# A minibinder against a DUF2750 domain-containing protein

The surface this binder covers has an exposed strand at its center, acidic loops around it, and a helix with a partly hydrophobic face to one side. It belongs to a DUF2750 domain-containing protein from Pseudomonadota. Every structure and outcome below is a computational prediction, and none has been tested experimentally.

Target sequence: MTTQHPLLQMNAFERLEASVELIKTSGKLFILKDEHGCVMLTTDDEDGIPVWPESSLALLWATEDWSDCEAMEISTKDFLTKWVGGMTQDNLTVMICPVPGEEGEVMEPEEFAQQI

Starting binder, 94 residues: SEISRLRITERGRRRLAEALAAAGYPGFDLSAARLPVRVLEEEEDEEEELATRTLELLSGDRSARVRVLYRPFGDVFVPIAAFASDGALIRILQ

In silico complex, binder last:
């Protein structure tokens, strides 16, 4: 019997807290991409980029209509220097560790950057 | 040319429907989870740090042309805007 990732037993806020700790420890995070670029989601009429602390959590989404998506590693250094400014400029939020069936916490990129 | 599948956000889908209606394509069916498209052209503009794809959106026997603008974040392109072929701006991300 395969043990599920511990974050799958958590609510969105708990997943945010655990993800921040994992990202701080590993120095990296993951996004999903396809042949047209980075995957984004809408929540509460806001567009955002979902991020995950581990590729296995991102890849839970890569089924059926999403089966062509890949997880891509982004170092914390690259996220802070290459993503945060542009996301703020383009009014994109960060959605932290959504899981199938449940959204993640949503945060402004600069606020998320201060925590990782 | 080969058909690919474009993924857009829920908000982008609503805005695209509005822009297409304004451009003379009312009722264009955008309900598919991934929109079938043909990539007609691809260009990069290094001076403005942008890339574009001209896409032909397909729905049954209807089609519409859109341009999608991409901004590089590190090594990844992020789609930030789209335009109907008649010049109307379609913002996927705003």

The target's central strand and adjoining loop present Cys38, Met40 and Thr42, and its helix presents Trp83, Gly86, Met87 and Asp90. Each round mutates the reference, meaning the best design so far, and is judged against it.

## The central strand and the neighboring helix

Round 1 is Val78Leu, in the binder's fifth strand, where the valine rests against target Met40. The mutation is predicted to have essentially no effect on binding, and the reference stays. Leucine keeps Met40 and also reaches target Cys38, but binder Thr9 loses its hydrogen bond to target Thr42, so gains and losses may cancel.

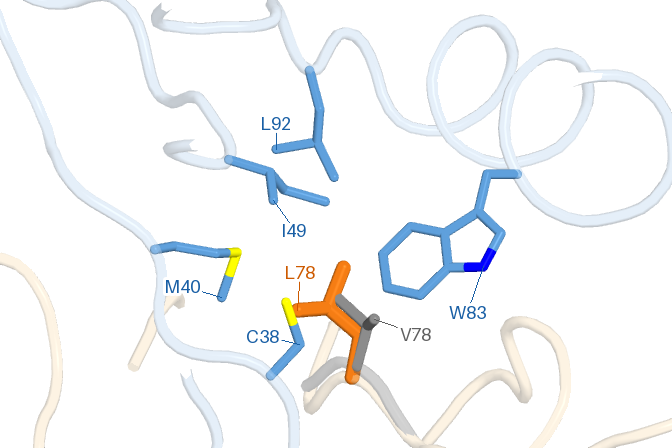
Val78Leu near target Cys38, Met40 and Trp83, with the old side chain in gray, the new one in orange and target residues in blue. Throughout, dashed lines are the polar contacts of just the one model drawn; the text counts only contacts that most of the models share.

Round 2 is Leu6Ile/Arg53Glu/Leu93Met. Binder Leu6 lies against target His36, Arg53 hydrogen-bonds to His36 and the backbone of target Glu35, and Leu93 grazes target Met40 and Asp90. Predicted affinity is severely compromised, and the binder cannot be placed reliably. Putting a carboxylate beside an acidic loop is a plausible cause, although the mutations cannot be separated.

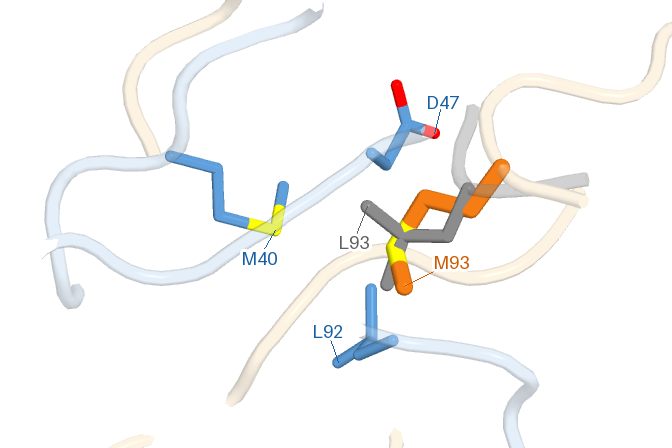
Leu93Met beside target Met40, Asp47 and Leu92.

Round 3 is Phe73Leu, in the fourth strand, where the ring covers target Trp83, Gly86 and Met87. The variant gains predicted affinity and becomes the reference. Leucine retains Trp83, while binder Arg71 now reaches target Gln89 and binder Val76 reaches target Lys33 and Gly37. A smaller hydrophobic side chain may let its neighbors settle more closely.

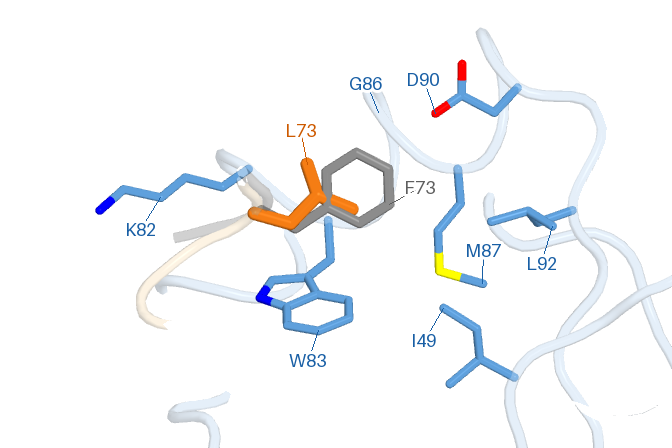
Phe73Leu facing target Trp83, Gly86 and Met87.

Round 4 is Ala33Ile/Asp75Ser/Ile80Gly. Binder Ala33 and Asp75, both in loops, only brush target Asp65 and Met72 respectively, while Ile80 leans on target Asp90. Our calculations indicate that the combination strongly disfavors complex formation, leaving no dependable binding mode. Glycine removes a side chain and tends to destabilize strands, which could contribute.

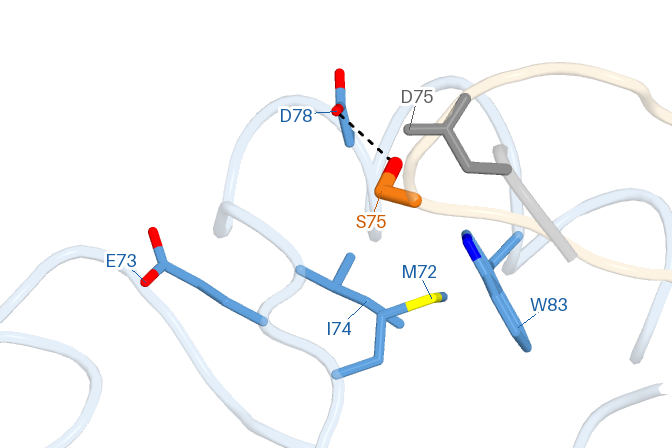
Asp75Ser near target Met72, Asp78 and Trp83.

Round 5 is Thr9Ser/Leu73Pro/Val76Gly. Binder Thr9 sits against target Met40 and Leu41 and hydrogen-bonds to Thr42 and Asp47. Leu73 touches target Trp83, and Val76 spans a patch including target Gly37, Cys38, Met72 and Trp83. The set is predicted to weaken binding drastically, and the binder's position becomes uncertain. Proline and glycine are both poor strand residues, so the sheet may suffer along with the hydrophobic contacts.

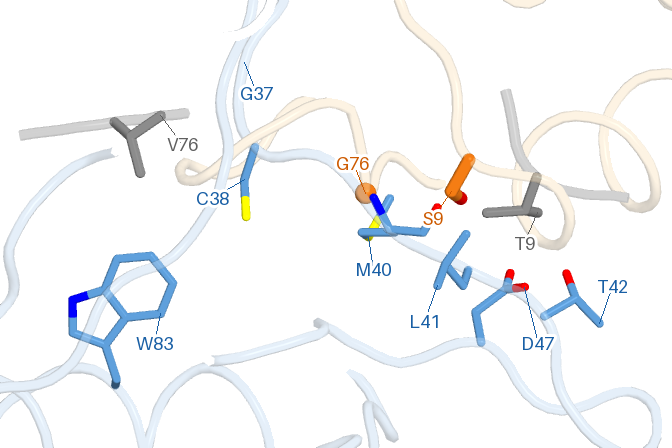
Thr9Ser and Val76Gly near target Cys38, Met40, Thr42 and Trp83, with the variant superimposed on the earlier design's pose.

## The acidic rim

Round 6 is Arg7Trp/Arg71Met/Leu73Asn. Binder Arg7 forms salt bridges with target Asp34 and Asp68 and hydrogen-bonds to the Asp65 backbone. Arg71 pairs with target Asp90, and Leu73 meets target Trp83. Computed affinity is badly compromised, with no trustworthy complex. The set removes positive charges facing aspartates and makes a hydrophobic contact polar, and any of these could matter.

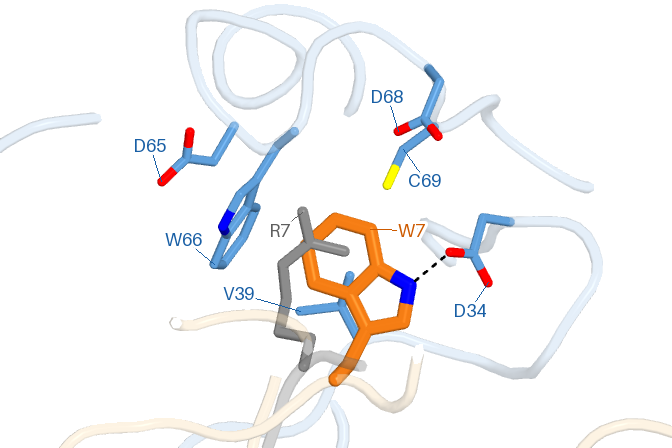
Arg7Trp among target Asp34, Asp65, Trp66 and Asp68.

Round 7 is Arg71Leu alone. The binder's arginine lies along target Gly86, Gln89 and Asp90 and makes a salt bridge with the last. The variant loses a great deal of predicted affinity and finds no well-defined placement. Leucine can offer nonpolar contact but neither charge nor hydrogen bonds, which suggests that this end of the target helix needs a long, positive partner. The same reading fits the set that included methionine here.

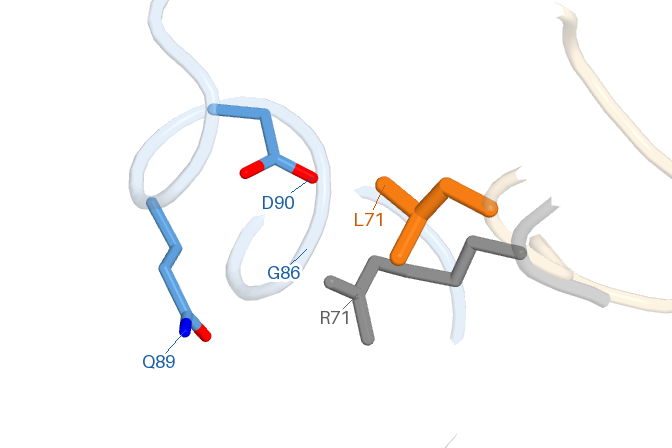
Arg71Leu opposite target Gly86, Gln89 and Asp90.

Round 8 is Arg53Asn/Asp75Asn/Arg91Gln. Binder Arg53 hydrogen-bonds to target Glu35 and His36, while Asp75 and Arg91 make only glancing contact with target Met72 and Asp90 respectively. The calculations indicate that these mutations heavily disfavor the complex, whose arrangement is left unresolved. Asparagine may be too short to replace Arg53, though the other changes are not ruled out.

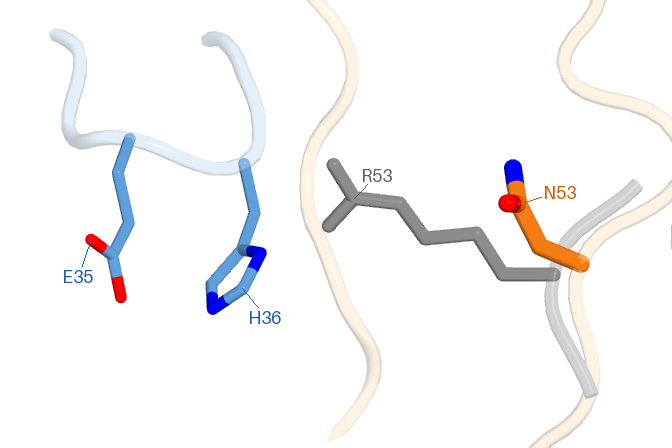
Arg53Asn next to target Glu35 and His36.

## Around target Met40 and Thr42

Round 9 is Thr9Pro/Val78Leu/Ser85Asp. Binder Thr9 touches target Met40 and Leu41 and hydrogen-bonds to Thr42 and Asp47. Val78, in this reference, touches target Ile49 and Trp83, and Ser85 has no lasting contact. The set is predicted to improve binding, and all three mutations carry forward.

Pro9 gives up the hydrogen bonds but stays against target Met40 and Asp47. Leu78 meets target Met40 and Leu92, and Asp85 remains off the interface. Elsewhere, binder Arg34 trades its salt bridge with target Asp68 for one with Asp65. Better nonpolar packing around Met40 is a possible explanation, but this round alone cannot assign credit.

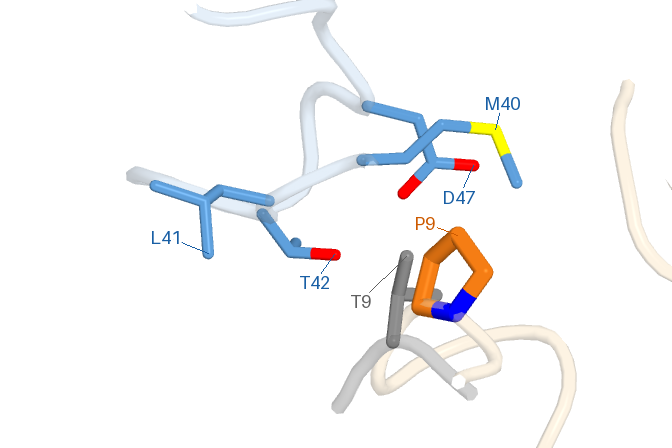
Thr9Pro beside target Met40, Leu41, Thr42 and Asp47.

Round 10 is Glu10Phe, in the binder's first helix. The glutamate touches target Thr42 and hydrogen-bonds to it through its own backbone. Predicted affinity is compromised, and the reference stands. Phenylalanine only skims Thr42, and the hydrogen bond is gone. The ring perhaps shifts the backbone without finding a hydrophobic surface in return.

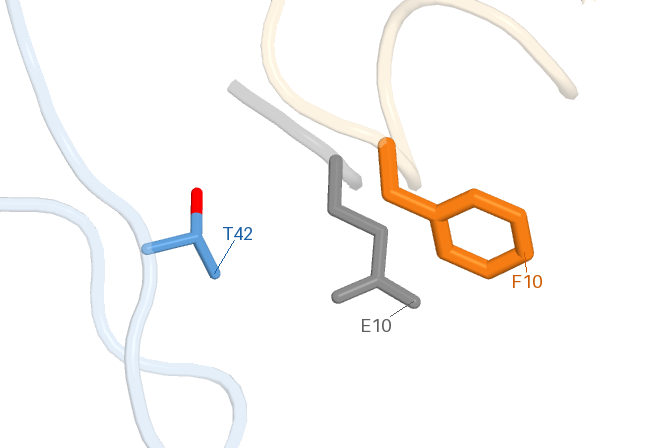
Glu10Phe next to target Thr42.

Round 11 is Leu73Val/Asp75Tyr/Pro79Phe. Binder Leu73 now covers target Trp83, Gly86 and Met87, Asp75 sits near the like-charged target Asp78, and Pro79 touches target Met40. The variant loses much of its predicted affinity.

The binder shifts, and Tyr75 makes extensive contact with target Cys38, Ile49, Trp83, Met87 and Leu92, with hydrogen bonds that include one to Asp90. Val73 touches target Lys82 and Trp83, while Phe79 leaves Met40. The binder also loses the bond from Arg53 to target His36 and the salt bridge from Arg34 to target Asp65. An attractive local fit seems to come at the expense of the wider interface.

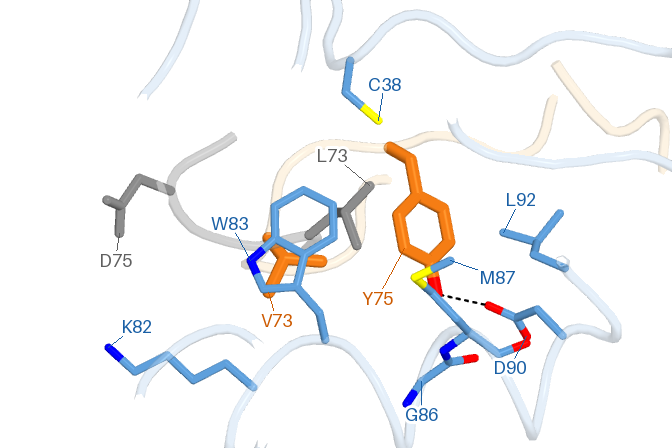
Asp75Tyr and Leu73Val near target Lys82, Trp83, Met87 and Asp90, with the old binder superimposed on the new pose.

Round 12 is Pro9Thr, restoring the starting residue where proline rests against target Met40 and Asp47. Our calculations indicate that this strongly disfavors complex formation. Threonine recovers its hydrogen bonds to target Thr42 and Asp47, yet the bridge from binder Arg34 to target Asp65 is lost, as is the contact of Leu73 with target Met87. Proline therefore matters in this background, possibly because it stiffens the loop in a shape that suits the rest of the interface.

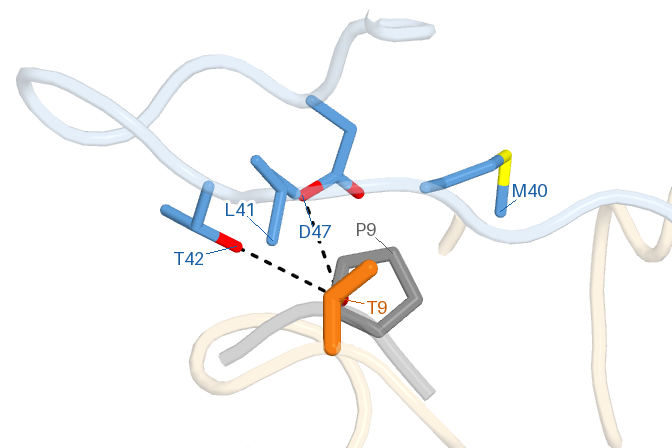
Pro9Thr beside target Met40, Leu41, Thr42 and Asp47.

## The His36 loop and its surroundings

Round 13 is Glu49Asp/Ala51Val/Phe77Ile. Binder Glu49 and Ala51, in the third strand, make no persistent contact, and Phe77 forms a backbone-to-backbone hydrogen bond with target Cys38. The set is predicted to improve binding and becomes the reference.

Ile77 keeps the backbone bond, while Asp49 and Val51 stay off the target. Binder Arg34 adds a hydrogen bond to the backbone of target Asp65. Contacts at the mutated sites do not explain the gain, though valine and isoleucine favor strands and might steady the binder's sheet.

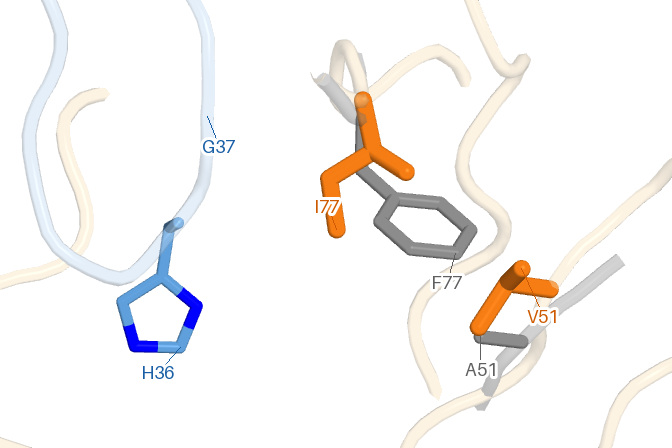
Phe77Ile and Ala51Val near target His36 and Gly37.

Round 14 is Ser4Val, in the first strand, where serine touches target Glu35 and hydrogen-bonds to His36. Computed affinity is severely compromised. Valine still touches His36 but cannot form that bond. Binder Arg53 also loses its bond to the Glu35 backbone, and Leu55 leaves His36. The small hydroxyl side chain probably helps seat the whole loop.

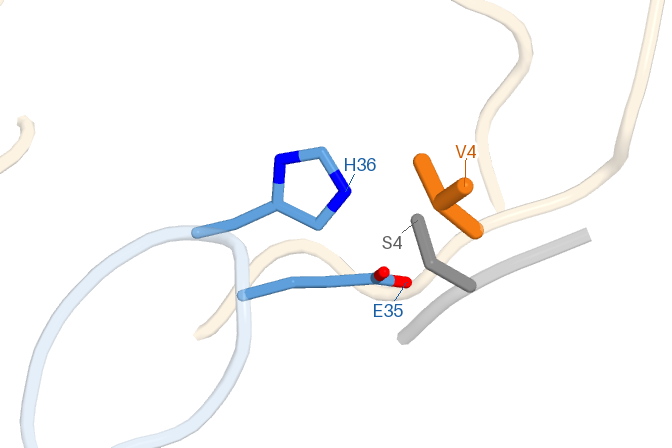
Ser4Val against target Glu35 and His36.

## The aspartates flanking the central strand

Round 15 is Arg11Glu/Arg91Ile/Gln94Lys. Binder Arg11 makes a salt bridge and a hydrogen bond with target Asp45, Arg91 has no stable partner, and the backbone of Gln94 bonds to target Asp47. The variant loses predicted affinity.

Glu11 disengages, as expected of an acid facing an acid, and Ile91 stays clear of the target. Lys94 moves to target Asp90 and Leu92, while binder Arg7 abandons target Asp34 and Asp68 for Met40 and Thr42. The lost charge pairs are a likely cause, although no mutation is isolated.

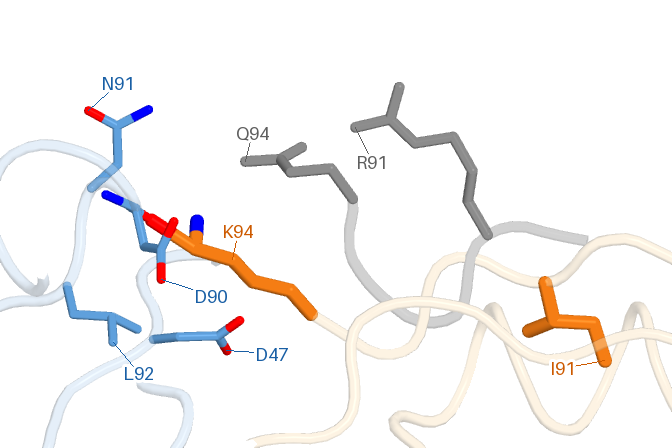
Gln94Lys and Arg91Ile near target Asp47, Asp90 and Leu92, with the old binder superimposed on the new pose.

Round 16 is Arg11Tyr/Arg34Asn/Arg53Leu. These binder arginines engage target Asp45, Asp65 and the Glu35–His36 pair respectively. The calculations indicate that the set greatly disfavors the complex and yields no credible docked arrangement. Removing so much positive charge opposite an acidic surface is the probable reason.

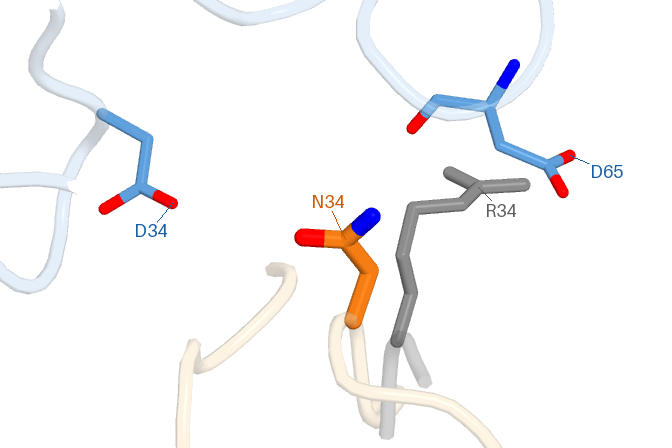
Arg34Asn near target Asp34 and Asp65, with the variant superimposed on the earlier design's pose.

Round 17 is Leu78Val, where the binder's leucine lies against target Cys38 and Met40. The mutation is predicted to weaken binding. Valine keeps only Met40, binder Pro9 loses contact with that methionine, and Arg71 loses its hydrogen bond to target Gln89. Leucine's extra reach appears useful here, although it made no difference in round 1, so its value probably depends on the surrounding residues.

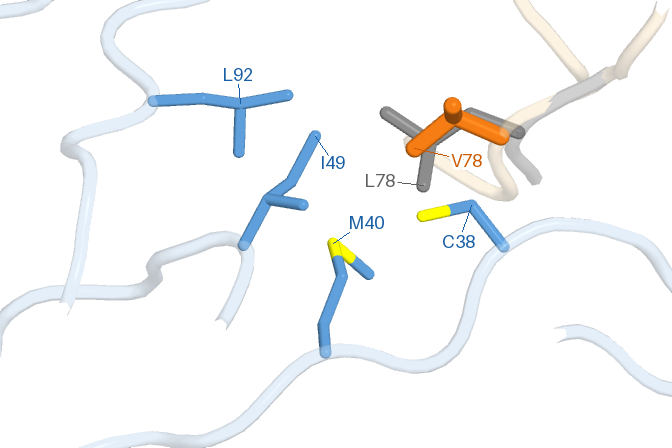
Leu78Val near target Cys38, Met40, Ile49 and Leu92.

## What the target wants from a binder

The best design is the reference from round 13. It carries Thr9Pro/Glu49Asp/Ala51Val/Phe73Leu/Phe77Ile/Val78Leu/Ser85Asp and is predicted to bind far better than the starting design, with a confidently modelled interface.

Final sequence: SEISRLRIPERGRRRLAEALAAAGYPGFDLSAARLPVRVLEEEEDEEEDLVTRTLELLSGDRSARVRVLYRPLGDVILPIAAFADDGALIRILQ

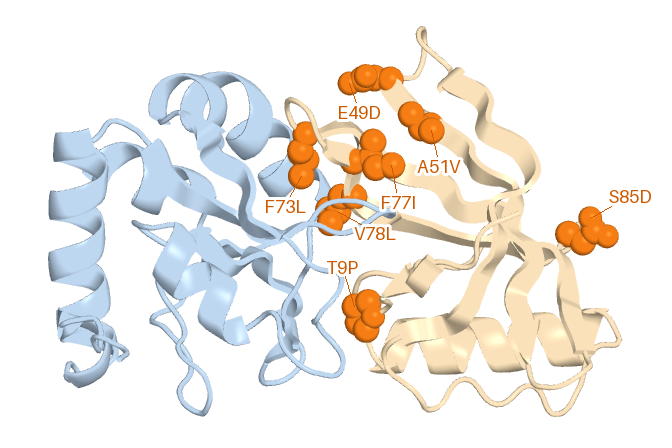
The final complex, with the target in pale blue, the binder in pale orange and side chains that differ from the start as orange spheres.

At the center, the predictions favor a backbone hydrogen bond from binder position 77 to target Cys38, surrounded by moderately sized nonpolar side chains. Binder Pro9 and Leu78 cover target Met40, while Leu73 and Val76 meet target Trp83. At target His36 they favor a small hydrogen-bonding residue, binder Ser4, accompanied by Leu6, Arg53, Leu55 and Tyr70.

Around the rim, the predictions favor arginines facing the target's aspartates. The clearest case is binder Arg71 with target Asp90. Binder Arg7 with target Asp34 and Asp68, Arg11 with Asp45, and Arg34 with Asp65 follow the same pattern, though they were changed only in combinations.

The predictions argue against nonpolar replacements for binder Ser4 or Arg71, phenylalanine at position 10, and a return to threonine at position 9. With less certainty, they also discourage neutralizing or reversing the other interface arginines, putting glycine or proline in place of the hydrophobic strand residues, and adding bulky aromatics that gain local contacts while displacing the binder.